# Nanobody mutations at the surface of a bacterial VOC family protein

The target is a bacterial protein of the vicinal oxygen chelate (VOC) family, or possibly one domain of such a protein. The site combines a helical face with a neighboring patch of strands and loops. All structures and effects described here come from computation, and none has been measured experimentally.

Target sequence: MAIVNTAKITPFLWFEKDGREAAEYYTSIFPGSRILSDNGMVTNFELSGQRMAILTAGPHHPFNDAISFYVDCRDQEEVDRYWDRFIDDGGTESMCGWLQDRYGVRWQLIPQALIRLTNDPDPARAKRVVGAMLRMKRIVVRDLEQAYKDPS

Starting nanobody (VHH): QVQLQESGGGLVQAGGSLRLSCAASGNISSFLTAGWYRQAPGKEREFVAGILGKKLTFYADSVKGRFTISRDNAKNTVYLQMNSLKPEDTAVYYCAVGSFPGLYDADYYDYWGQGTQVTVSS

Here is the predicted structure of the unmutated complex.
């Protein structure tokens, strides 16, 4: 029996099958990630310092948009790297920086610029940035910055 | 299941005004987006105006400054006030509501109305 360091709150994901493979997939994407333990039913792992668990227990509880994992992306390179990885691996794009991965788990890949520009104290500038975001699937920082600068 | 019904269309002279209404059979406040699209003969359906949440409004460039979208949760209705109408505004106008923030993309609206004709004569 392994001694496992536990966070007080751990996201615990219900998977139909292949939970260990899913944990390996996620840990291969995010830095500072590793598998902690796996007993065939429960896989414990860590994603960039966040404790995670997967229960592999049949097709009874599908994922939906009610819960998503928000990824704080530093810049466009980081957005593109994670976005391309998820989509190339069988994920499906959605609007406004959302996607679902090949298992149906929902992710938001959000560059820090989006948060900064939409929180601008000038409501006209912030509104233009929101308008630009609403036209996007993958967030494109250059287009957000253009909307911020150009009132047209 | 929600049903939407547009009203307020008709024939109007250029420069005139019309107010379109979109009455919902379900609770409209439960939807994140509401929008108006239009389709002229021989053309694709195009975005006209949208509202995200309660008050954040967006407009196609061709109607900015002339059209105003609003929603009245107490009356369970979405409105489009159309001023300074032009012959180019002639189209069937459709309202729609959605639960995801794809305001400009018709594929992200869950329910659509039947449409109301607006005809602007010169």
């Amino acid at each position: 029996m392994a001694i496992v360091n536990t966070a007080k709150i751990t996201p615990f994901l219900w998977f139909e099958k292949d939970g260990r493979e899913a944990a390996e997939y996620y840990t291969s994407i995010f830095p500072g990630s590793r598998i902690l333990s796996d007993n065939g039913m429960v896989t414990n792992f860590e994603l960039s310092g966040q404790r995670m668990a997967i229960l592999t227990a049949g097709p009874h509880h599908p994922f939906n948009d009610a819960i998503s994992f928000y990824v704080d992306c530093r810049d466009q390179e980081e957005v593109d790297r994670y976005w391309d990885r998820f989509i190339d691996d069988g994920g499906t794009e959605s609007m406004c920086g959302w996607l679902q991965d090949r298992y149906g788990v929902r992710w938001q890949l959000i560059p820090q610029a989006l948060i900064r520009l939409t929180n601008d104290p000038d409501p006209a500038r912030a509104k233009r940035v929101v308008g630009a975001m609403l036209r996007m699937k993958r967030i494109v920082v250059r287009d957000l910055e253009q909307a911020y600068k150009d009132p047209s | 299941q929600v049903q939407l019904q547009e009203s307020g269309g008709g024939l109007v002279q250029a420069g005139g005004s019309l107010r379109l209404s979109c009455a919902a059979s379900g609770n409209i406040s439960s939807f994140l987006t509401a929008g108006w699209y239009r389709q002229a003969p021989g053309k694709e359906r195009e975005f006209v105006a949208g509202i995200l949440g309660k008050k954040l409004t967006f407009y196609a460039d061709s109607v900015k400054g002339r059209f105003t979208i609003s929603r009245d949760n107490a009356k369970n209705t979405v409105y489009l006030q159309m001023n300074s109408l032009k012959p180019e505004d002639t189209a069937v106008y459709y309202c729609a509501v959605g639960s995801f923030p794809g305001l400009y993309d018709a594929d992200y609206y869950d329910y659509w109305g039947q449409g109301t004709q607006v005809t602007v004569s010169s």

Numbering is sequential along each chain and follows no antibody scheme. Mutations always refer to the nanobody, and each round is made on, and compared with, the current lead.

At the start, CDR2 residues Leu52, Leu56, Thr57 and Phe58 meet the target's helical face at Lys127, Gly131 and Leu134. In CDR3, Tyr104 lies against target Leu134 and Arg135, while Phe100, Pro101 and Tyr108 cover the target patch of Met95, Cys96 and Trp98.

## CDR3 and the target's strand patch

Round 1 introduces p.Pro101Phe in CDR3, and the modelled interface improves. Proline touches target Cys96, whereas phenylalanine keeps that contact and also reaches Trp98. The larger ring probably buries more of this nonpolar surface. The variant becomes the current lead.

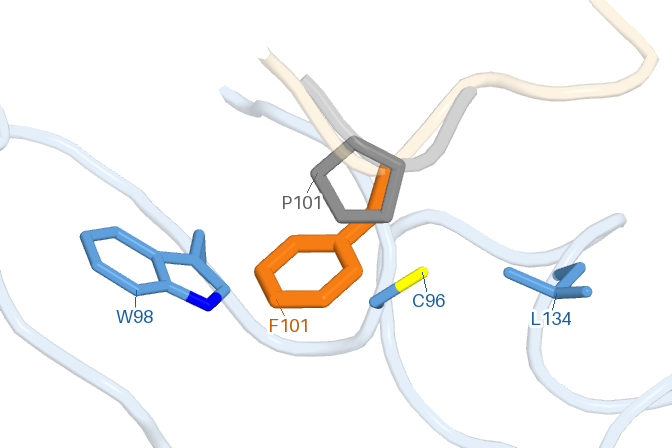
Close-up of p.Pro101Phe with target Cys96, Trp98 and Leu134, showing the old side chain in gray, the new one in orange and target residues in blue. Each close-up shows one of several predicted models, with close polar atoms joined by dashes; the discussion ignores those that don't recur across predictions.

Round 2 combines p.Leu52Ile in CDR2 with p.Phe100Tyr and p.Gly102Ser in CDR3, a set strongly disfavored by the calculation. In the lead, Leu52 rests on target Leu134, Phe100 covers Met95 and Trp98, and Gly102 grazes Met95. The variant cannot be placed reliably, so there are no new contacts to explain the loss.

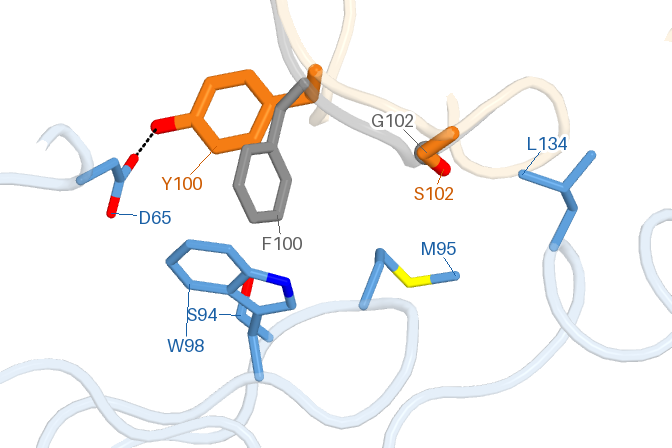
Mutations p.Phe100Tyr and p.Gly102Ser with target Asp65, Ser94, Met95, Trp98 and Leu134.

In round 3, the CDR3 mutations p.Phe100Met, p.Leu103Tyr and p.Tyr104Gly are predicted to weaken binding greatly. No dependable binding mode emerges. The set removes the rings facing target Met95 and Trp98 and target Leu134 and Arg135, and enlarges a leucine that touches Leu134. Any of these changes could contribute.

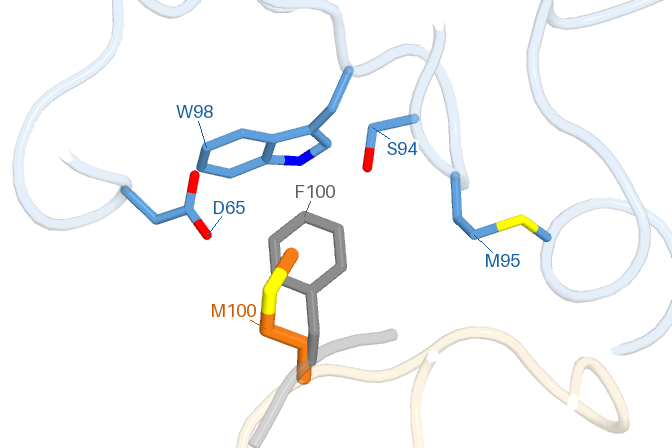
Mutation p.Phe100Met, overlaid on the earlier design's pose, with target Asp65, Ser94, Met95 and Trp98.

Round 4 tests p.Phe100Tyr alone, and the modelled interface deteriorates sharply. Tyrosine touches and hydrogen-bonds to target Ser94 but gives up the phenylalanine's contacts with Met95 and Trp98. Accommodating the hydroxyl seems to draw the ring off the nonpolar patch, at a cost the hydrogen bond does not repay. This mutation may also account for much of the loss in round 2.

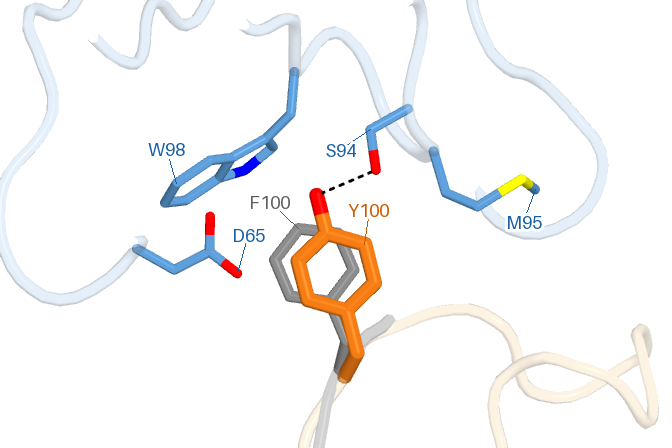
Mutation p.Phe100Tyr with target Asp65, Ser94, Met95 and Trp98.

Round 5 brings p.Phe100Leu, p.Phe101Tyr and p.Tyr104Gly, which together are expected to hurt considerably. Both rings on the target's Met95, Cys96 and Trp98 patch are altered, and the side chain against Leu134 and Arg135 is removed. The variant's placement is too uncertain to apportion the damage.

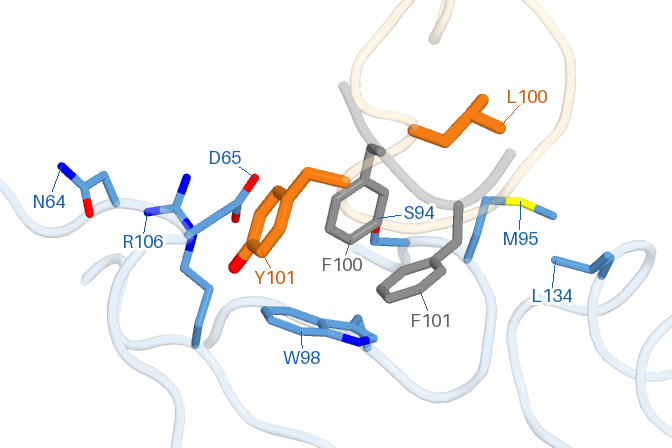
Mutations p.Phe101Tyr and p.Phe100Leu, overlaid on the earlier design's pose, with target Asp65, Ser94, Met95, Trp98 and Leu134.

With p.Thr57Gln in CDR2 and p.Phe100Met and p.Tyr108Trp in CDR3, round 6 shows a large deterioration of the modelled interface. Position 57 keeps its hydrogen bond to target Lys127, which uses the nanobody's backbone, and position 108 still touches Met95. Met100, however, only brushes target Asp65, Ser94 and Met95 and no longer meets Trp98. A flexible chain is probably a poor substitute for a flat ring here, although this mutation is not isolated.

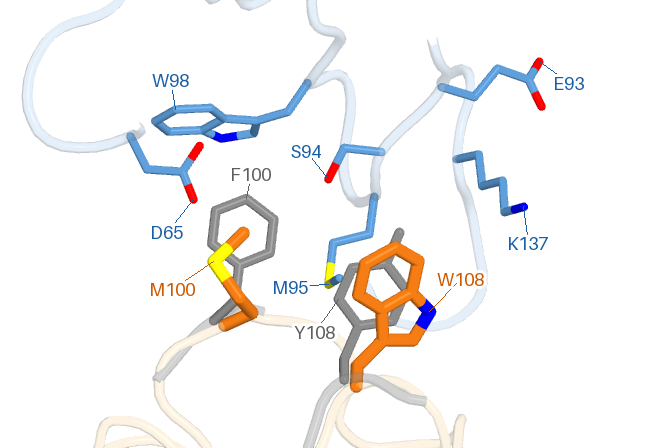
Mutations p.Tyr108Trp and p.Phe100Met with target Asp65, Ser94, Met95 and Trp98.

Round 7 makes p.Phe101Met, p.Tyr104Met and p.Tyr108Val, and the calculation heavily disfavors them. These CDR3 rings respectively cover target Cys96 and Trp98, Leu134 and Arg135, and Met95. The replacements yield no trustworthy complex, hinting that hydrophobicity without the right shape is insufficient. The round 1 design remains the current lead.

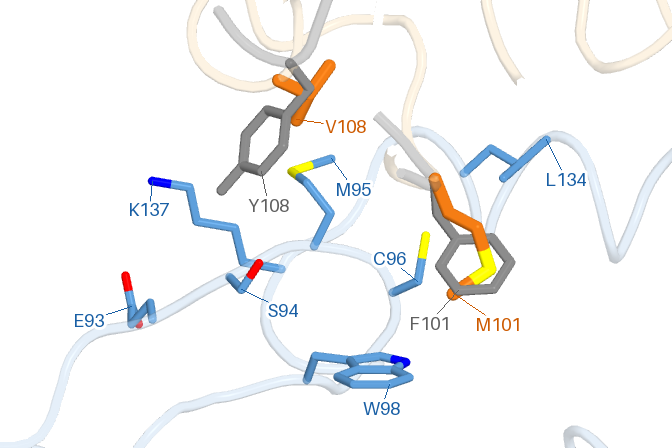
Mutations p.Phe101Met and p.Tyr108Val with target Met95, Cys96, Trp98 and Leu134.

## The helical face and strand patch together

Round 8 joins p.Leu52Phe in CDR2 to p.Phe100Trp and p.Tyr108Glu in CDR3, and the set is predicted to strengthen binding. Phe52 retains the contact with target Leu134 and adds Val130. Trp100 stays on Met95 and Trp98, extends to Asp65 and hydrogen-bonds to Ser94, while Glu108 touches Met95 as the tyrosine did.

Unlike the tyrosine of round 4, tryptophan gains the polar contact without leaving the nonpolar patch, plausibly because its broad ring system has its own NH donor. The individual contributions are unresolved, and all three mutations enter the current lead.

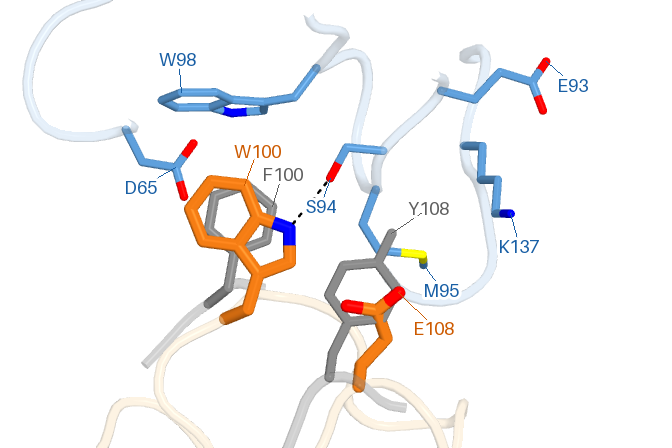
Mutations p.Phe100Trp and p.Tyr108Glu with target Asp65, Ser94, Met95 and Trp98.

In round 9, p.Phe52Leu, p.Trp100Gly and p.Tyr104Glu are expected to hurt severely. The set shrinks the residue against target Val130 and Leu134, removes the tryptophan from the strand patch and substitutes an acid for the ring on Leu134 and Arg135. Glutamate might in principle pair with that arginine, but no reliable complex is obtained to support the idea.

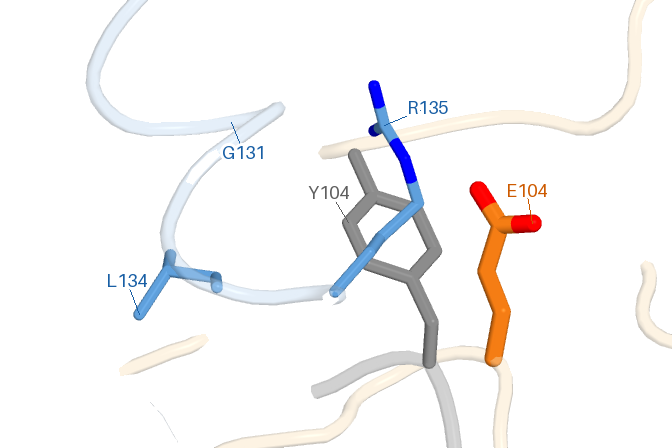
Mutation p.Tyr104Glu with target Gly131, Leu134 and Arg135.

Round 10 combines p.Leu56Ile and p.Phe58Val in CDR2 with p.Tyr104Phe, and predicted binding weakens markedly. In the lead, Leu56 touches target Lys127, Phe58 spans Lys127, Val130, Gly131 and Leu134, and Tyr104 meets Leu134 and Arg135. Valine is probably too short to replace the ring at 58, but the variant's position is uncertain and the other mutations may matter too.

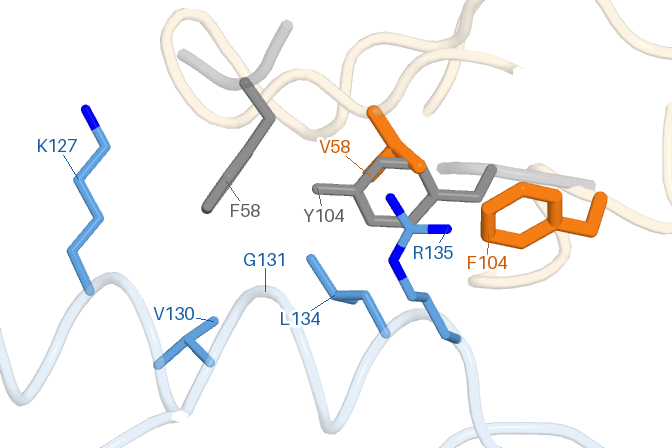
Mutations p.Tyr104Phe and p.Phe58Val with target Lys127, Val130, Gly131, Leu134 and Arg135.

## Around target Gly131 and Leu134

Round 11 tests p.Phe58Tyr alone, leaving the modelled interface about as good as before. Tyrosine still lies against target Lys127, Gly131 and Leu134 and adds hydrogen bonds to the backbone of Lys127 and Gly131, but it loses Val130. The polar gain may simply offset the lost contact and the cost of taking a hydroxyl out of water. The current lead is retained.

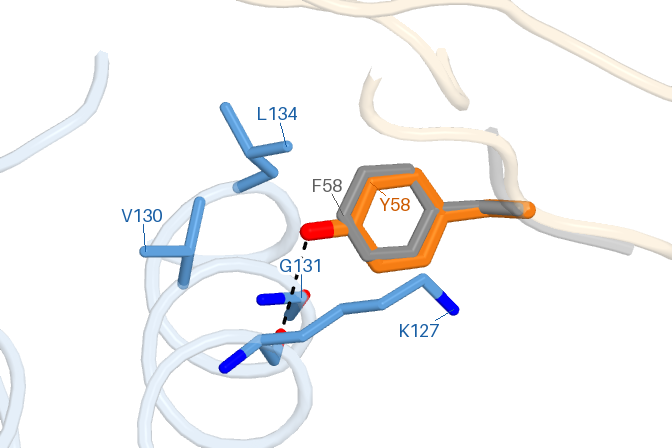
Mutation p.Phe58Tyr with target Lys127, Val130, Gly131 and Leu134.

The round 12 mutations, p.Phe101Tyr, p.Leu103Phe and p.Tyr104Trp, are strongly disfavored by the calculation. They enlarge the CDR3 residues that cover target Cys96 and Trp98, skim Leu134, and lie against Leu134 and Arg135. Crowding is conceivable, but with no settled binding mode the contacts offer no explanation.

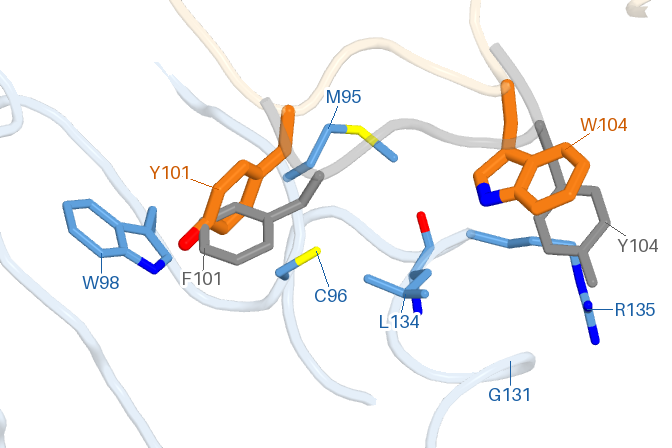
Mutations p.Tyr104Trp and p.Phe101Tyr with target Cys96, Trp98, Leu134 and Arg135.

Round 13 combines p.Ala34Val in CDR1 with p.Lys55Arg and p.Phe58Tyr in CDR2, and the modelled interface improves. Tyr58 makes the same contacts with the target helix as in round 11, where it brings no clear gain. Positions 34 and 55 have no persistent target contact before or after mutation. The contacts therefore do not explain the improvement, although an indirect effect on loop shape is possible. All three mutations pass into the current lead.

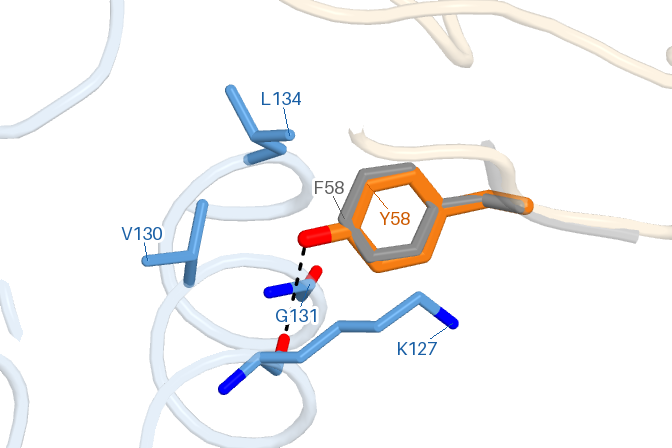
Mutation p.Phe58Tyr with target Lys127, Val130, Gly131 and Leu134.

## Contact positions across CDR2 and CDR3

Round 14 applies the reversions p.Phe52Leu, p.Tyr58Phe and p.Phe101Pro, which are predicted to weaken binding substantially. Leu52 loses target Val130, and Pro101 loses Trp98. Phe58 regains Val130 but cannot hydrogen-bond to the helix backbone through its side chain. Round 1 suggests that position 101 carries part of the cost.

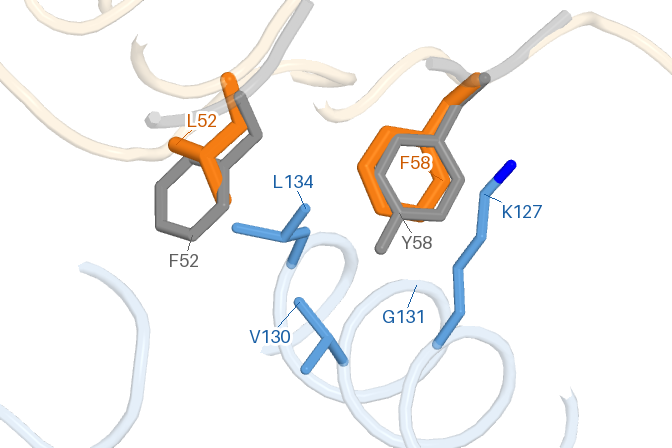
Mutations p.Tyr58Phe and p.Phe52Leu with target Lys127, Val130, Gly131 and Leu134.

In round 15, p.Trp100Asn, p.Phe101Met and p.Gly102Phe cause a steep deterioration of the modelled interface. Asn100 keeps none of the tryptophan's contacts. Met101 retains target Cys96 and Trp98 and adds Met95, while Phe102 reaches Ser94, Met95 and Lys137. Elsewhere, nanobody Leu56 and Leu103 part from target Val130 and Leu134, and Tyr58 loses its hydrogen bond to Gly131. The new contacts apparently cannot make up for the missing tryptophan and the looser fit on the helix.

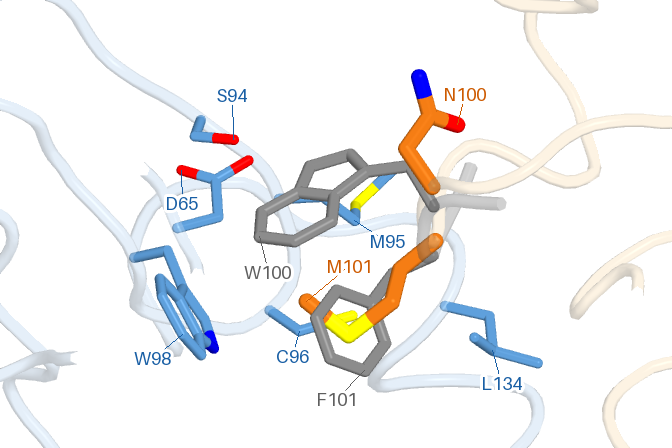
Mutations p.Phe101Met and p.Trp100Asn with target Asp65, Ser94, Met95, Cys96 and Trp98.

Round 16 makes p.Phe52Leu, p.Tyr58Phe and p.Glu108Tyr, a combination expected to hurt greatly. Position 108 touches target Met95 with either residue. Leu52 again loses Val130, Phe58 trades its hydrogen bonds for contact with Val130, and the unmutated Leu56 loses target Lys127 and Val130. Since Trp100 and Phe101 remain, the result suggests that the fit of CDR2 also matters, although an effect of the charge at 108 cannot be excluded.

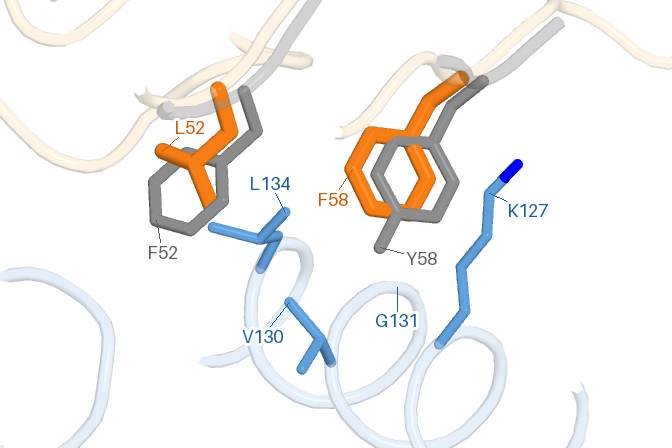
Mutations p.Tyr58Phe and p.Phe52Leu with target Lys127, Val130, Gly131 and Leu134.

Round 17 tests p.Tyr58Arg alone, and the calculation disfavors it by a wide margin. The tyrosine's packing and hydrogen bonds on the target helix give way to a complex that cannot be modelled with confidence. A ring probably suits the flat surface at target Gly131, whereas arginine is flexible and brings positive charge near Lys127 and Arg135.

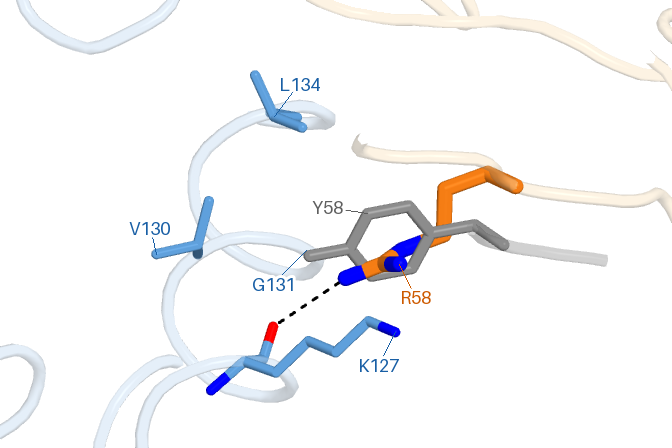
Mutation p.Tyr58Arg with target Lys127, Val130, Gly131 and Leu134.

With p.Phe52Leu, p.Phe101Gly and p.Glu108Lys in round 18, predicted binding is much weaker. Leu52 loses target Val130, Gly101 leaves Cys96 and Trp98 and merely grazes Leu134, and Lys108 exchanges contact with Met95 for a hydrogen bond to Ser94. Nanobody Trp100 switches its hydrogen bond from target Ser94 to Asp65, while Leu56 loses Val130 and Tyr58 loses its bond to Gly131. As in round 4, new polar contacts seem not to compensate for lost nonpolar ones.

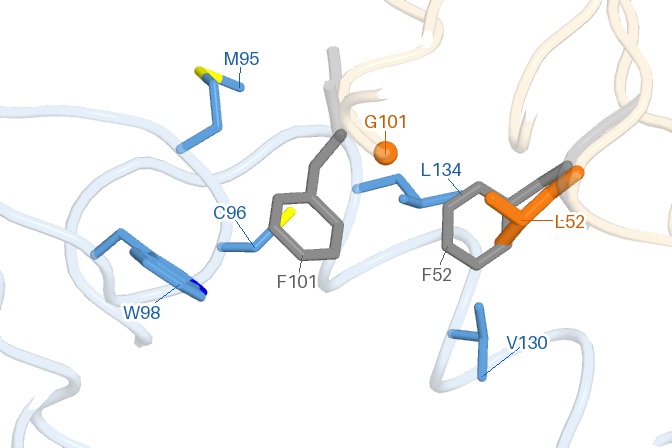
Mutations p.Phe52Leu and p.Phe101Gly with target Met95, Cys96, Trp98, Val130 and Leu134.

## The resulting nanobody

The best design overall is that of round 13, carrying p.Ala34Val, p.Leu52Phe, p.Lys55Arg, p.Phe58Tyr, p.Phe100Trp, p.Pro101Phe and p.Tyr108Glu. Its interface is modelled with confidence and is greatly improved over the starting one.

Final sequence: QVQLQESGGGLVQAGGSLRLSCAASGNISSFLTVGWYRQAPGKEREFVAGIFGKRLTYYADSVKGRFTISRDNAKNTVYLQMNSLKPEDTAVYYCAVGSWFGLYDADEYDYWGQGTQVTVSS

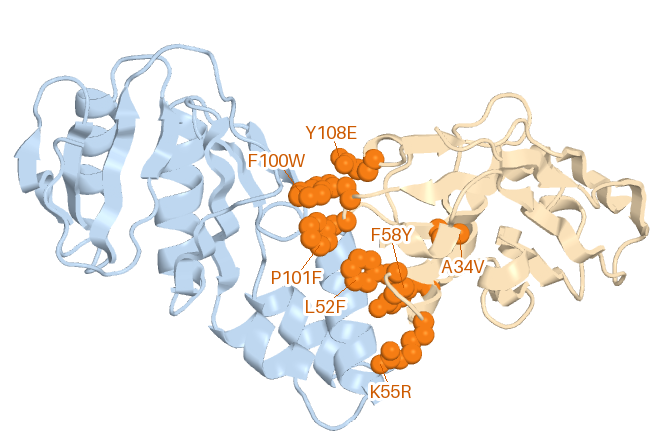
The whole final complex, with the target in pale blue, the nanobody in pale orange and side chains that differ from the start as orange spheres.

## What the target wants from a binder

On the strand patch, the predictions favor large rings in CDR3: tryptophan at 100, covering target Met95 and Trp98 while hydrogen-bonding to Ser94, and phenylalanine at 101, spanning Cys96 and Trp98. Position 108 appears less demanding, with either tyrosine or glutamate touching Met95.

On the helical face, they favor phenylalanine at 52 against target Val130 and Leu134, although it is never tested alone, and phenylalanine or tyrosine at 58 over Gly131. Leu56, the backbone of Thr57 and Leu103 support this side. Tyr104, against target Leu134 and Arg135, is best retained, since every variant replacing it loses a reliable binding mode, though always alongside other mutations. Val34 and Arg55 accompany a computed gain without steadily touching the target.

The calculations argue against tyrosine at 100 and arginine at 58, and against combinations that replace the central rings with small or flexible side chains. A new hydrogen bond appears worth having only when the nonpolar contacts around it are preserved.